We start with an antibody Fv modelled against a PRC-barrel domain-containing protein from Nitrososphaerota, with loops from both the heavy chain (HC) and the light chain (LC) resting on the target.

The target sequence, which may be one domain of the protein, is: MQSSSEPAVLRWDRVIHKGVRTKDGMPLGNIASEEQDSIVVLGTRSRIYKIPKSRVESFDGSQVLVDIPAQEMGSYRV

The starting design is: VH: QVQLVQSGAEVKKPGASVKVSCKAFGYKFKYGYIHWVRQAPGQGLEWVGWIIALLGKPNYAQKFQGRVTMTRDTSISTAYMELSRLRSDDTAVYYCARYQDDPTPNDIWGQGTMVTVSS VL: DIQMTQSPSSVSASVGDRVTIACRASESEIPEWNWYQQRPGKAPQLLIYAASNQTSGVPSRFSGSGSGTDFTLTINSLQPEDFATYYCQQEDFSTDTFGGGTKLEIK

The two are predicted to dock like this:
């Protein structure tokens, strides 16, 4: 499968269990699953986030960086 | 009002299994974790594991890996913890809990289920 | 799993005393650090969350602080209702761990 020269993530199944950081570098949680258009992220205190894959900025094999600042994460909470 | 109601006390022999239920009321059960924590008489709190109600996905403390199974049934807002190959040092009160931060950080704990393992 | 070392395991104190309870984690950068109070025969109750924030209804005499691997709970001017067992707890994004507990007894 041809990917673009700048895909944020090549294989979404590889992000499962990896950490997520907000745009401003705050650790948000770990990825529990990936869906067609989103990832499900588990935070502390029973927080669950559903984040659009389109907001994922990068993945370095260990951490996913999302283009959402920490103060806005409440709107992605389920 | 939000609450967790657990099944009643159990007396078991070594080698048996026990399954404790935890029914949730007054919140959207699907959108959270249920944690299981036990406490042997006169002893401290010991985290057993959690289950994500949305996904049915559990995670266990290393000590219990291979002996514990956590499940849930979202249609009746109930979580379950099953502990197998019981031994006397599994005698404890088993709590289910939901940690929350809405509207302000607080926890909801079940009343506890005493499991006694004796020969 | 992260190890939590809580000290002391018990303390004898009088009404009006100041008590400090310590916890140390085996790893740094703990995402969530909590303190619980437990009365005999009751489920634990969340007292302090995010290291230093009091849960609703918790008296101002309870304070939490710390950074890195070292966290403390301080109770100023003990009251009769404060004689209970206290636990620290960490949440990382995978597991929880409780400290061993500190039993606070009346002298």
């Amino acid at each position: 499968m041809q990917s673009s020269s700048e895909p944020a993530v090549l294989r979404w199944d590889r992000v499962i269990h990896k950490g997520v950081r907000t745009k401003d570098g705050m650790p948000l949680g770990n990825i529990a699953s990936e869906e067609q258009d989103s990832i499900v992220v588990l935070g502390t205190r029973s927080r669950i986030y559903k984040i659009p894959k389109s907001r994922v900025e990068s993945f370095d094999g260990s951490q996913v960086l999302v283009d959402i600042p920490a103060q806005e994460m409440g709107s992605y909470r389920v | 009002q939000v609450q967790l109601v657990q099944s009643g006390a159990e007396v078991k022999k070594p080698g048996a299994s026990v399954k404790v239920s935890c029914k949730a009321f007054g919140y959207k059960f699907k959108y959270g974790y249920i944690h299981w924590v036990r406490q042997a008489p006169g002893q401290g709190l010991e985290w057993v594991g959690w289950i994500i109600a949305l996904l049915g996905k559990p995670n266990y403390a290393q000590k219990f890996q291979g002996r514990v199974t956590m499940t849930r049934d979202t249609s009746i807002s109930t979580a379950y913890m099953e502990l197998s190959r019981l031994r006397s040092d599994d005698t404890a009160v088993y709590y289910c809990a939901r940690y929350q931060d809405d509207p302000t950080p607080n926890d909801i704990w079940g009343q506890g289920t005493m499991v006694t393992v004796s020969s | 799993d992260i190890q939590m070392t809580q000290s002391p395991s018990s303390v004898s104190a009088s009404v009006g005393d100041r008590v400090t309870i310590a916890c140390r984690a085996s790893e740094s950068e703990i995402p969530e650090w909590n303190w619980y109070q437990q009365r005999p025969g009751k489920a634990p109750q969340l007292l302090i969350y995010a290291a230093s924030n009091q849960t609703s209804g918790v008296p101002s005499r309870f304070s939490g602080s710390g950074s890195g691997t070292d966290f403390t709970l301080t109770i100023n001017s003990l009251q009769p209702e404060d004689f209970a067992t206290y636990y620290c707890q960490q949440e990382d994004f995978s597991t929880d761990t409780f400290g061993g507990g500190t039993k606070l007894e009346i002298k």

Numbering runs sequentially along each chain rather than by an antibody scheme. HC Tyr33, Trp50 and Ile52 gather around target Leu42, while LC Phe93 lies across a neighbouring patch. HC Asp107 and LC Glu91 form salt bridges with target Arg45. All structures here are computed, and every effect on binding is estimated from their interfaces rather than measured. We compare each step with the baseline, the best design so far.

Our first edit is proline in place of HC Asp101, which forms salt bridges with target Arg47 and Arg77. Against the baseline, predicted binding is stronger, and we carry the proline forward. It rests against both arginines without pairing with their charges. Those salt bridges are apparently dispensable at this position, and the compact ring may steady the loop.

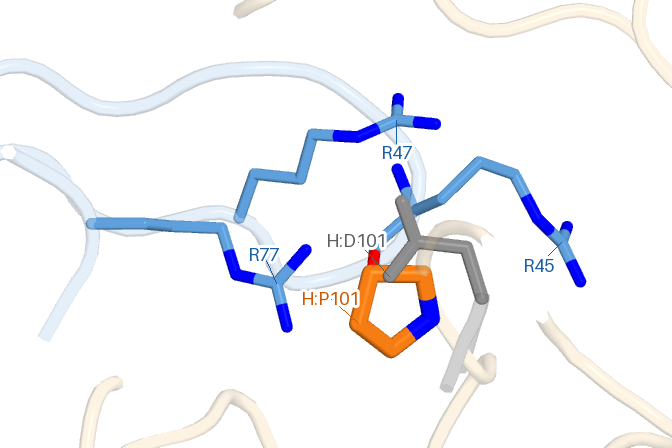
Proline in place of HC Asp101 near target Arg45, Arg47 and Arg77, with the old side chain gray, the new one orange and target residues blue. The close-ups each come from a single predicted structure, whose polar contacts are dashed; the description keeps to bonds found in a majority of the models.

Next come serine in place of HC Pro101 and asparagine in place of LC Glu32. The proline touches target Arg47 and Arg77; the glutamate hydrogen-bonds to target Thr44 and lies against Arg45. The model suggests that the pair lowers affinity, so the baseline stays. Serine hydrogen-bonds to target Arg77 and the Arg45 backbone, while asparagine only touches Thr44. Losing an acid near arginines may be the cost, but this step cannot separate the edits.

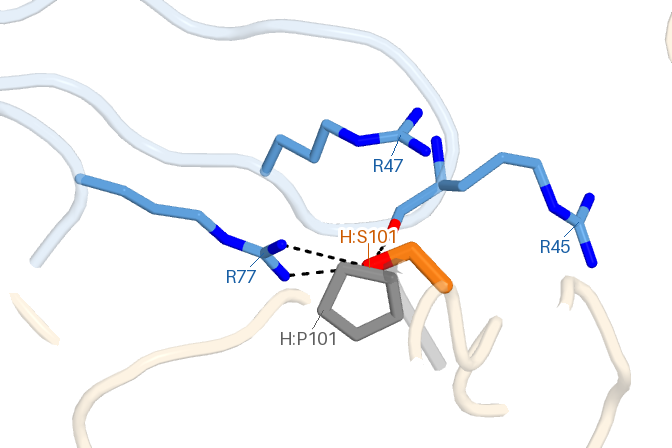
Serine in place of HC Pro101, with target Arg45, Arg47 and Arg77.

Now take arginine in place of HC Tyr33, with tyrosine in place of LC Phe93. On the target, the old tyrosine touches Leu42, Ser46 and Ile48 and bonds to the Gly43 backbone; the phenylalanine covers Pro27 through Asn30, Gly43 and Thr44. With both edits, the complex is expected to be less stable. Arginine keeps the hydrogen bond but loses target Ser46 and Ile48, and the new tyrosine loses Pro27. Either loss of packing could matter.

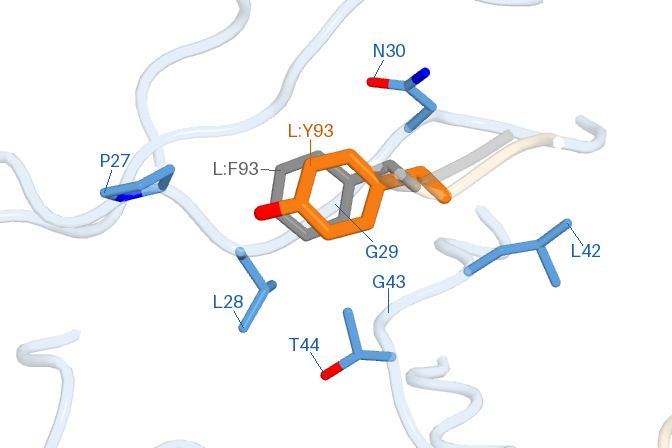
Tyrosine in place of LC Phe93, with target Pro27 through Asn30 and Leu42 through Thr44.

The next step puts leucine in place of LC Ser94, which hydrogen-bonds to target Asn30. Predicted binding is weaker than the baseline's. Leucine only grazes that asparagine, so it probably gives up a polar contact for little packing in return.

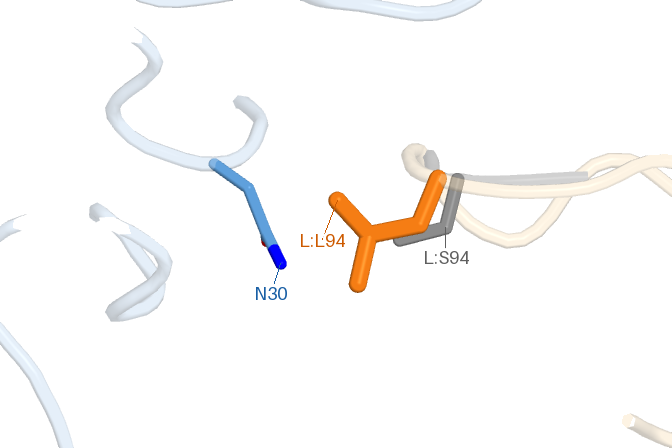
Leucine in place of LC Ser94, with target Asn30.

Consider arginine in place of LC Glu32, the acid beside target Thr44 and Arg45. The model suggests that this leaves affinity far lower. No reliable bound arrangement emerges, so we cannot read new contacts, but repulsion from the target's arginines is a plausible cause.

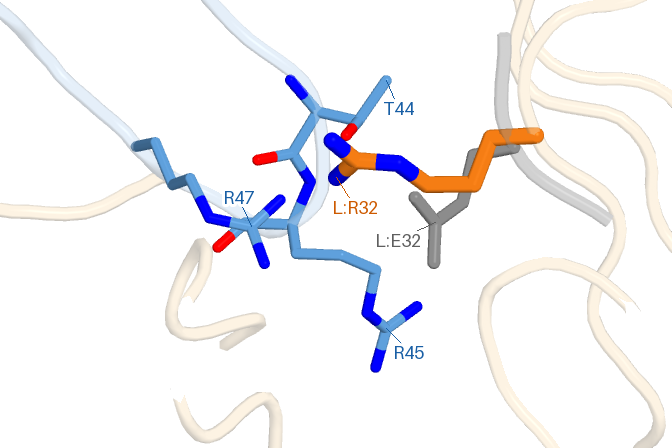
Arginine in place of LC Glu32, laid onto the earlier design's pose, with target Thr44, Arg45 and Arg47.

Nearby, we have alanine in place of LC Glu91, which lies against target Thr44 and Arg45 and bonds to the latter's backbone. Assuming the binder acquires this edit, the modelled complex is much less stable. Alanine scarcely reaches target Thr44, and LC Tyr36 loses a hydrogen bond to target Arg45, although HC Arg98 gains contact with target Ser46. The glutamate's reach and charge both seem suited to holding the target's arginine.

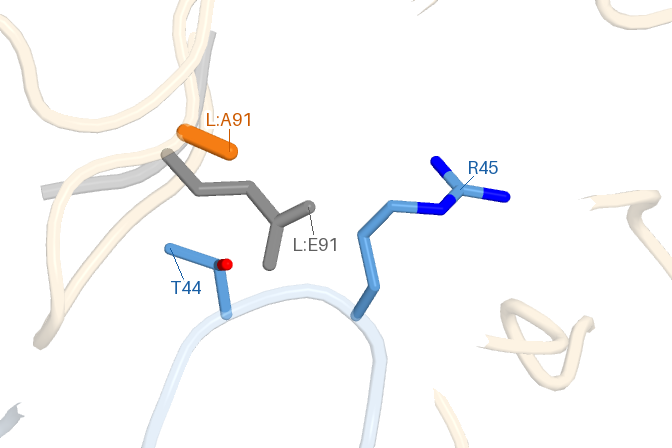
Alanine in place of LC Glu91, with target Thr44 and Arg45.

On the heavy chain, the next edit is valine in place of HC Tyr33, which touches target Leu42, Ser46 and Ile48 and bonds to the Gly43 backbone. Against the baseline, predicted binding is stronger, and valine joins HC Pro101 in the design. Of the old contacts it keeps only target Ser46 and Ile48, while HC Leu55 now reaches target Ser33. Perhaps the smaller side chain lets the neighbouring loop settle closer.

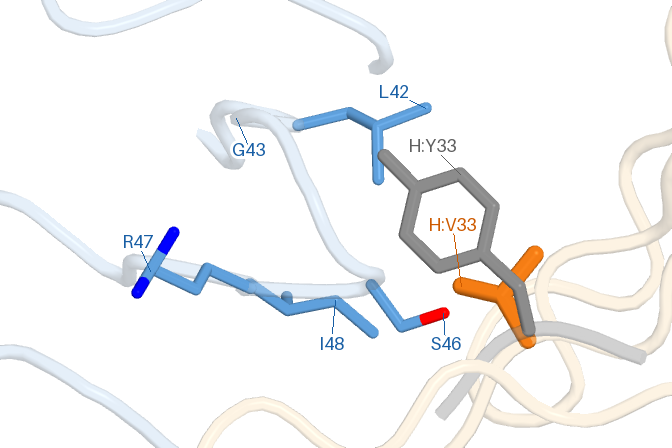
Valine in place of HC Tyr33, with target Leu42, Gly43 and Ser46 through Ile48.

Then comes tyrosine in place of HC Pro101, beside target Arg47 and Arg77. The model puts affinity far lower than before. Tyrosine touches both arginines, and LC Glu32 gains a salt bridge to target Arg47, but HC Lys57 loses its bond to the backbone of target Ala32. These contacts hardly explain so large a drop; the bulky ring may shift how the antibody sits.

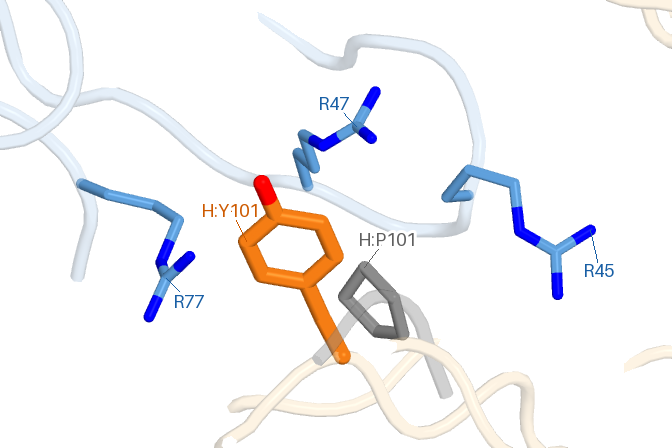
Tyrosine in place of HC Pro101, with target Arg45, Arg47 and Arg77.

The following step combines tyrosine in place of HC Val33 with tyrosine in place of LC Glu91. The valine touches target Ser46 and Ile48; the glutamate touches target Thr44 and forms a salt bridge with Arg45. With both edits, the complex is predicted to be far less stable. Its geometry is uncertain. Earlier steps make both edits suspect, since one restores a less favored ring and the other removes an apparently important acid.

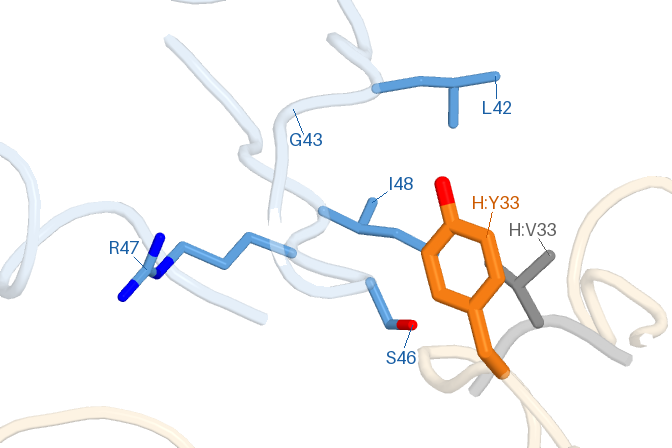
Tyrosine in place of HC Val33, with target Leu42, Gly43 and Ser46 through Ile48.

What about tryptophan in place of HC Gly32, which just brushes target Ile48? Compared with the baseline, computed binding is weaker. Tryptophan makes contact with target Ser46, which does not explain the decline. The loop may need glycine's small size or backbone freedom.

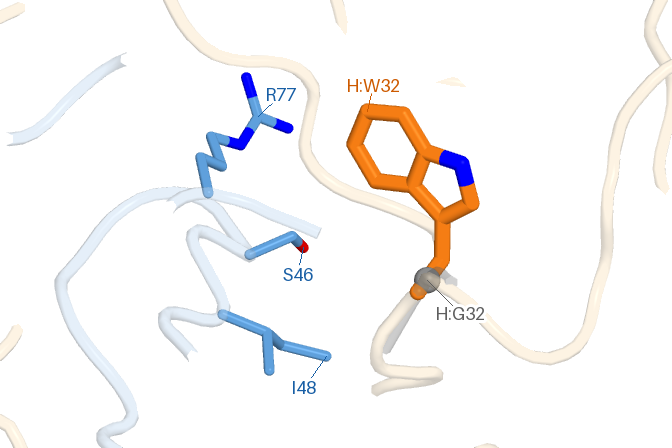
Tryptophan in place of HC Gly32, with target Ser46, Ile48 and Arg77.

Next we have asparagine in place of HC Tyr31 and phenylalanine in place of HC Tyr99. The old rings touch target Val78 and Arg45, respectively. The model suggests that affinity stays about where it was, and neither edit is kept. Both contacts survive, and the phenylalanine's backbone bonds to target Ser46. The edits may each be neutral, or their effects may cancel.

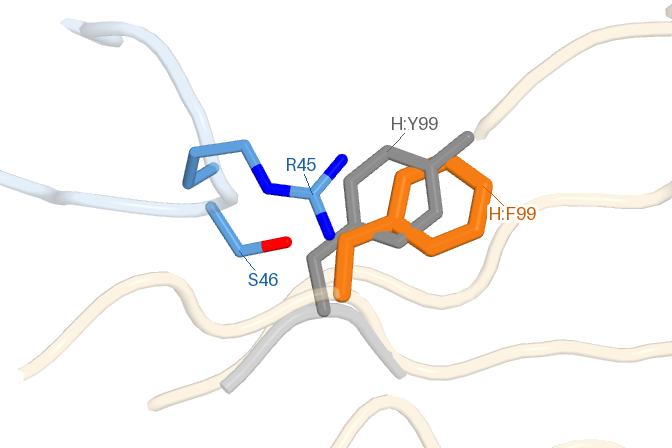
Phenylalanine in place of HC Tyr99, with target Arg45 and Ser46.

Now the edit is isoleucine in place of HC Val33, adding one carbon to the side chain facing target Ser46 and Ile48. If the binder takes it, the complex is expected to be less stable. Isoleucine keeps both contacts and reaches target Leu42, but HC Ile52 loses its own contact with that leucine. LC Ser94 also gains a bond to target Asn30. One reading is that the extra bulk displaces a useful neighbour.

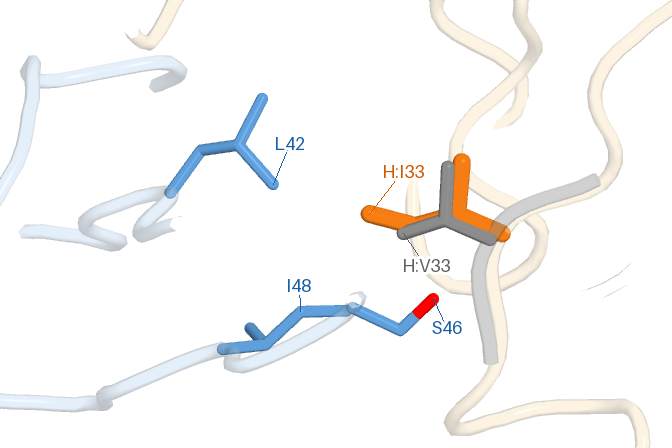
Isoleucine in place of HC Val33, with target Leu42, Ser46 and Ile48.

Another pair follows: tryptophan in place of HC Tyr31, which touches target Val78, and serine in place of HC Tyr99, which touches target Arg45. Against the baseline, predicted binding is far weaker. The model cannot place this variant with confidence. Removing the ring beside the arginine could be responsible, as could crowding by tryptophan.

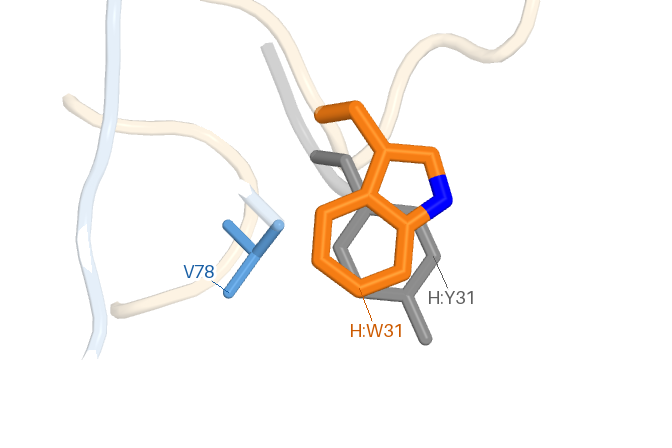
Tryptophan in place of HC Tyr31, laid onto the earlier design's pose, with target Val78.

Back on the light chain, take asparagine in place of LC Phe93, the ring spanning target Pro27 through Asn30, Gly43 and Thr44. The model suggests a much lower affinity, and offers no dependable structure for the complex. Glycines leave backbone accessible to a flat ring, and a small polar side chain probably cannot cover that surface.

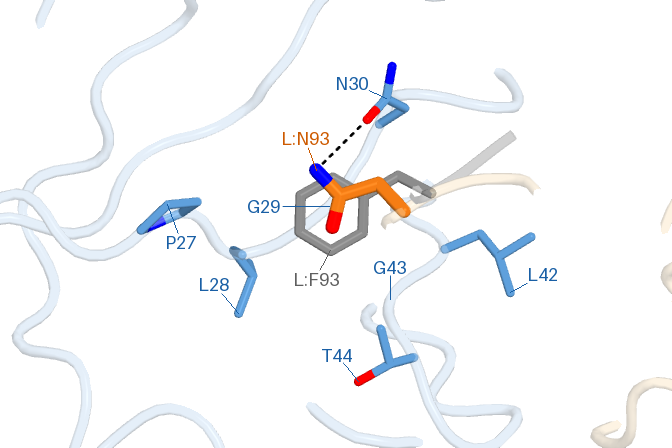
Asparagine in place of LC Phe93, with target Pro27 through Asn30 and Leu42 through Thr44.

We move to isoleucine in place of HC Leu55, which rests on target Ala32 and Ser33. Given this edit, the modelled complex is about as stable as before, and leucine stays. Isoleucine keeps only the alanine contact, but its similar size and hydrophobicity appear to suffice.

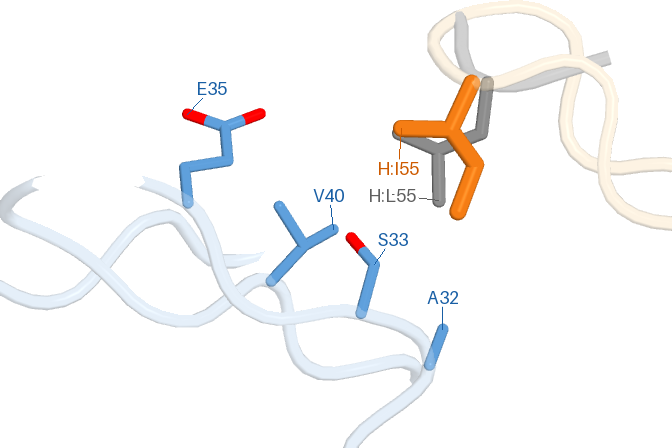
Isoleucine in place of HC Leu55, with target Ala32, Ser33, Glu35 and Val40.

At the same spot, against target Ala32 and Ser33, comes serine in place of HC Leu55. Relative to the baseline, computed binding is far weaker. There is no trustworthy pose to inspect, but the contrast with isoleucine suggests that this strand of the target needs a sizeable nonpolar partner.

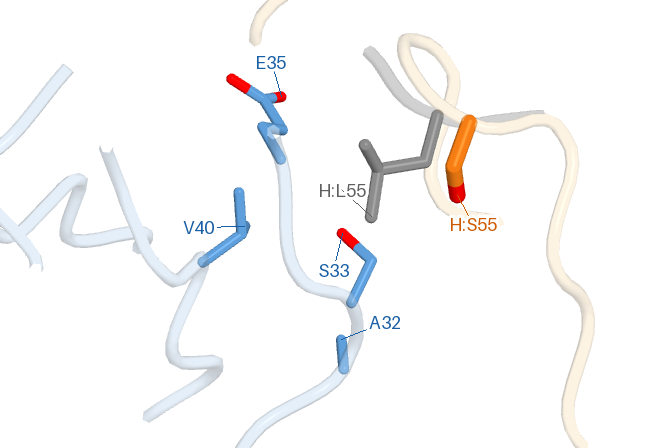
Serine in place of HC Leu55, with target Ala32, Ser33, Glu35 and Val40.

Now we pair phenylalanine in place of HC Tyr99, which touches target Arg45, with serine in place of HC Pro101, which touches target Arg47 and Arg77. The model suggests that affinity rises, and both enter the baseline. Both new residues lie against target Arg45, as does LC Asn34. Serine also hydrogen-bonds to that arginine, and the phenylalanine's backbone bonds to target Ser46. A fuller enclosure of the arginine may explain the gain. We have seen each edit with a different partner but never alone, so neither can take the credit.

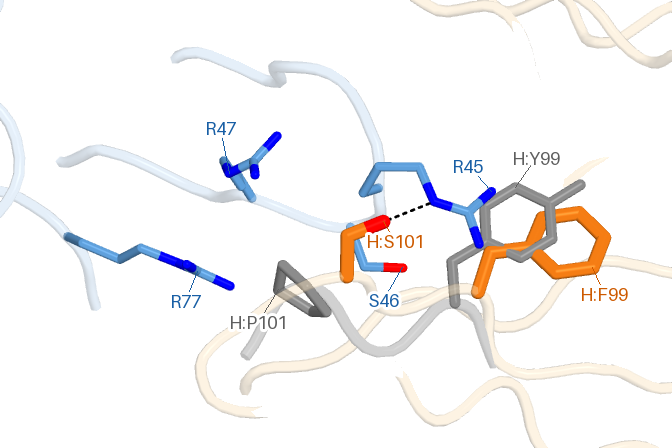
Serine in place of HC Pro101 and phenylalanine in place of HC Tyr99, with target Arg45, Ser46, Arg47 and Arg77.

The next edit is phenylalanine in place of HC Leu54, which has no consistent contact with the target. Assuming the binder acquires it, the complex is predicted to be less stable. The ring reaches target Val40 and Ile48, and LC Tyr36 gains a hydrogen bond to target Arg45. However, HC Ser101 loses its bond to that arginine, and LC Glu32 loses its bond to target Thr44. The added packing may disturb the polar centre of the interface.

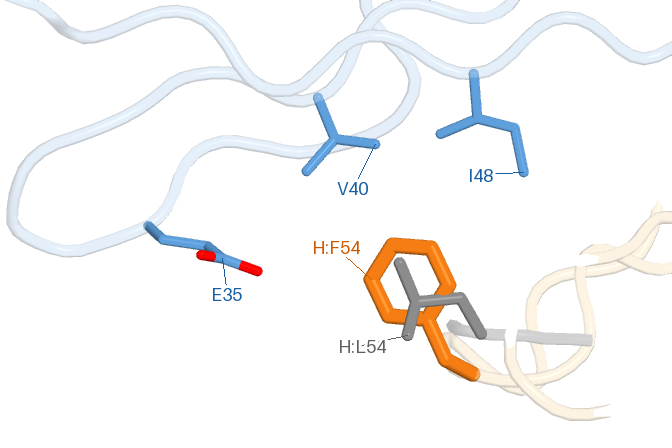
Phenylalanine in place of HC Leu54, with target Glu35, Val40 and Ile48.

The best design overall therefore carries valine in place of HC Tyr33, phenylalanine in place of HC Tyr99 and serine in place of HC Asp101, with the light chain unchanged. Its predicted binding is far stronger than the starting design's, though confidence in the modelled interface is moderate.

Its sequence is: VH: QVQLVQSGAEVKKPGASVKVSCKAFGYKFKYGVIHWVRQAPGQGLEWVGWIIALLGKPNYAQKFQGRVTMTRDTSISTAYMELSRLRSDDTAVYYCARFQSDPTPNDIWGQGTMVTVSS VL: DIQMTQSPSSVSASVGDRVTIACRASESEIPEWNWYQQRPGKAPQLLIYAASNQTSGVPSRFSGSGSGTDFTLTINSLQPEDFATYYCQQEDFSTDTFGGGTKLEIK

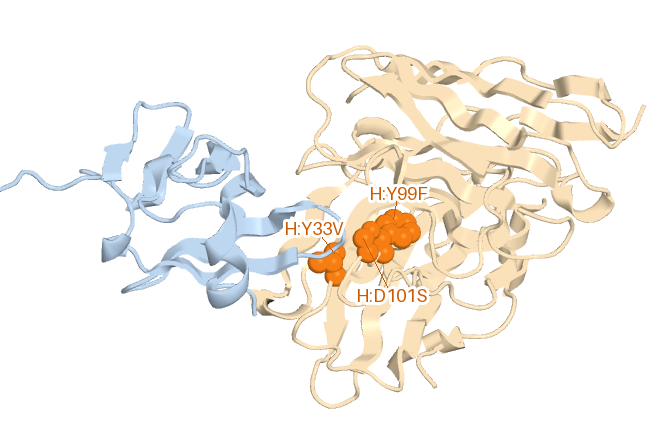
The whole final complex, with the target pale blue, the binder pale orange and side chains that differ from the start as orange spheres.

So what does this target want from a binder? The predictions favor an acidic, closely fitting surround for target Thr44 and Arg45, supplied by LC Glu32, LC Glu91 and HC Asp107, along with the pairing of aromatic HC Phe99 and small, polar HC Ser101. In the best design, HC Asp102 provides the salt bridges to target Arg47 and Arg77.

Around that centre, they favor a flat nonpolar ring at LC 93, a small hydrogen-bonding residue at LC 94, glycine at HC 32, compact valine at HC 33, and leucine or isoleucine at HC 55, with HC Trp50 and Ile52 resting on target Leu42. They argue against removing or reversing the light chain's acids at 32 and 91, putting small polar residues at LC 93 or HC 55, and adding bulk at HC 32, 33, 54 or 101, even where the larger side chain reaches more of the target.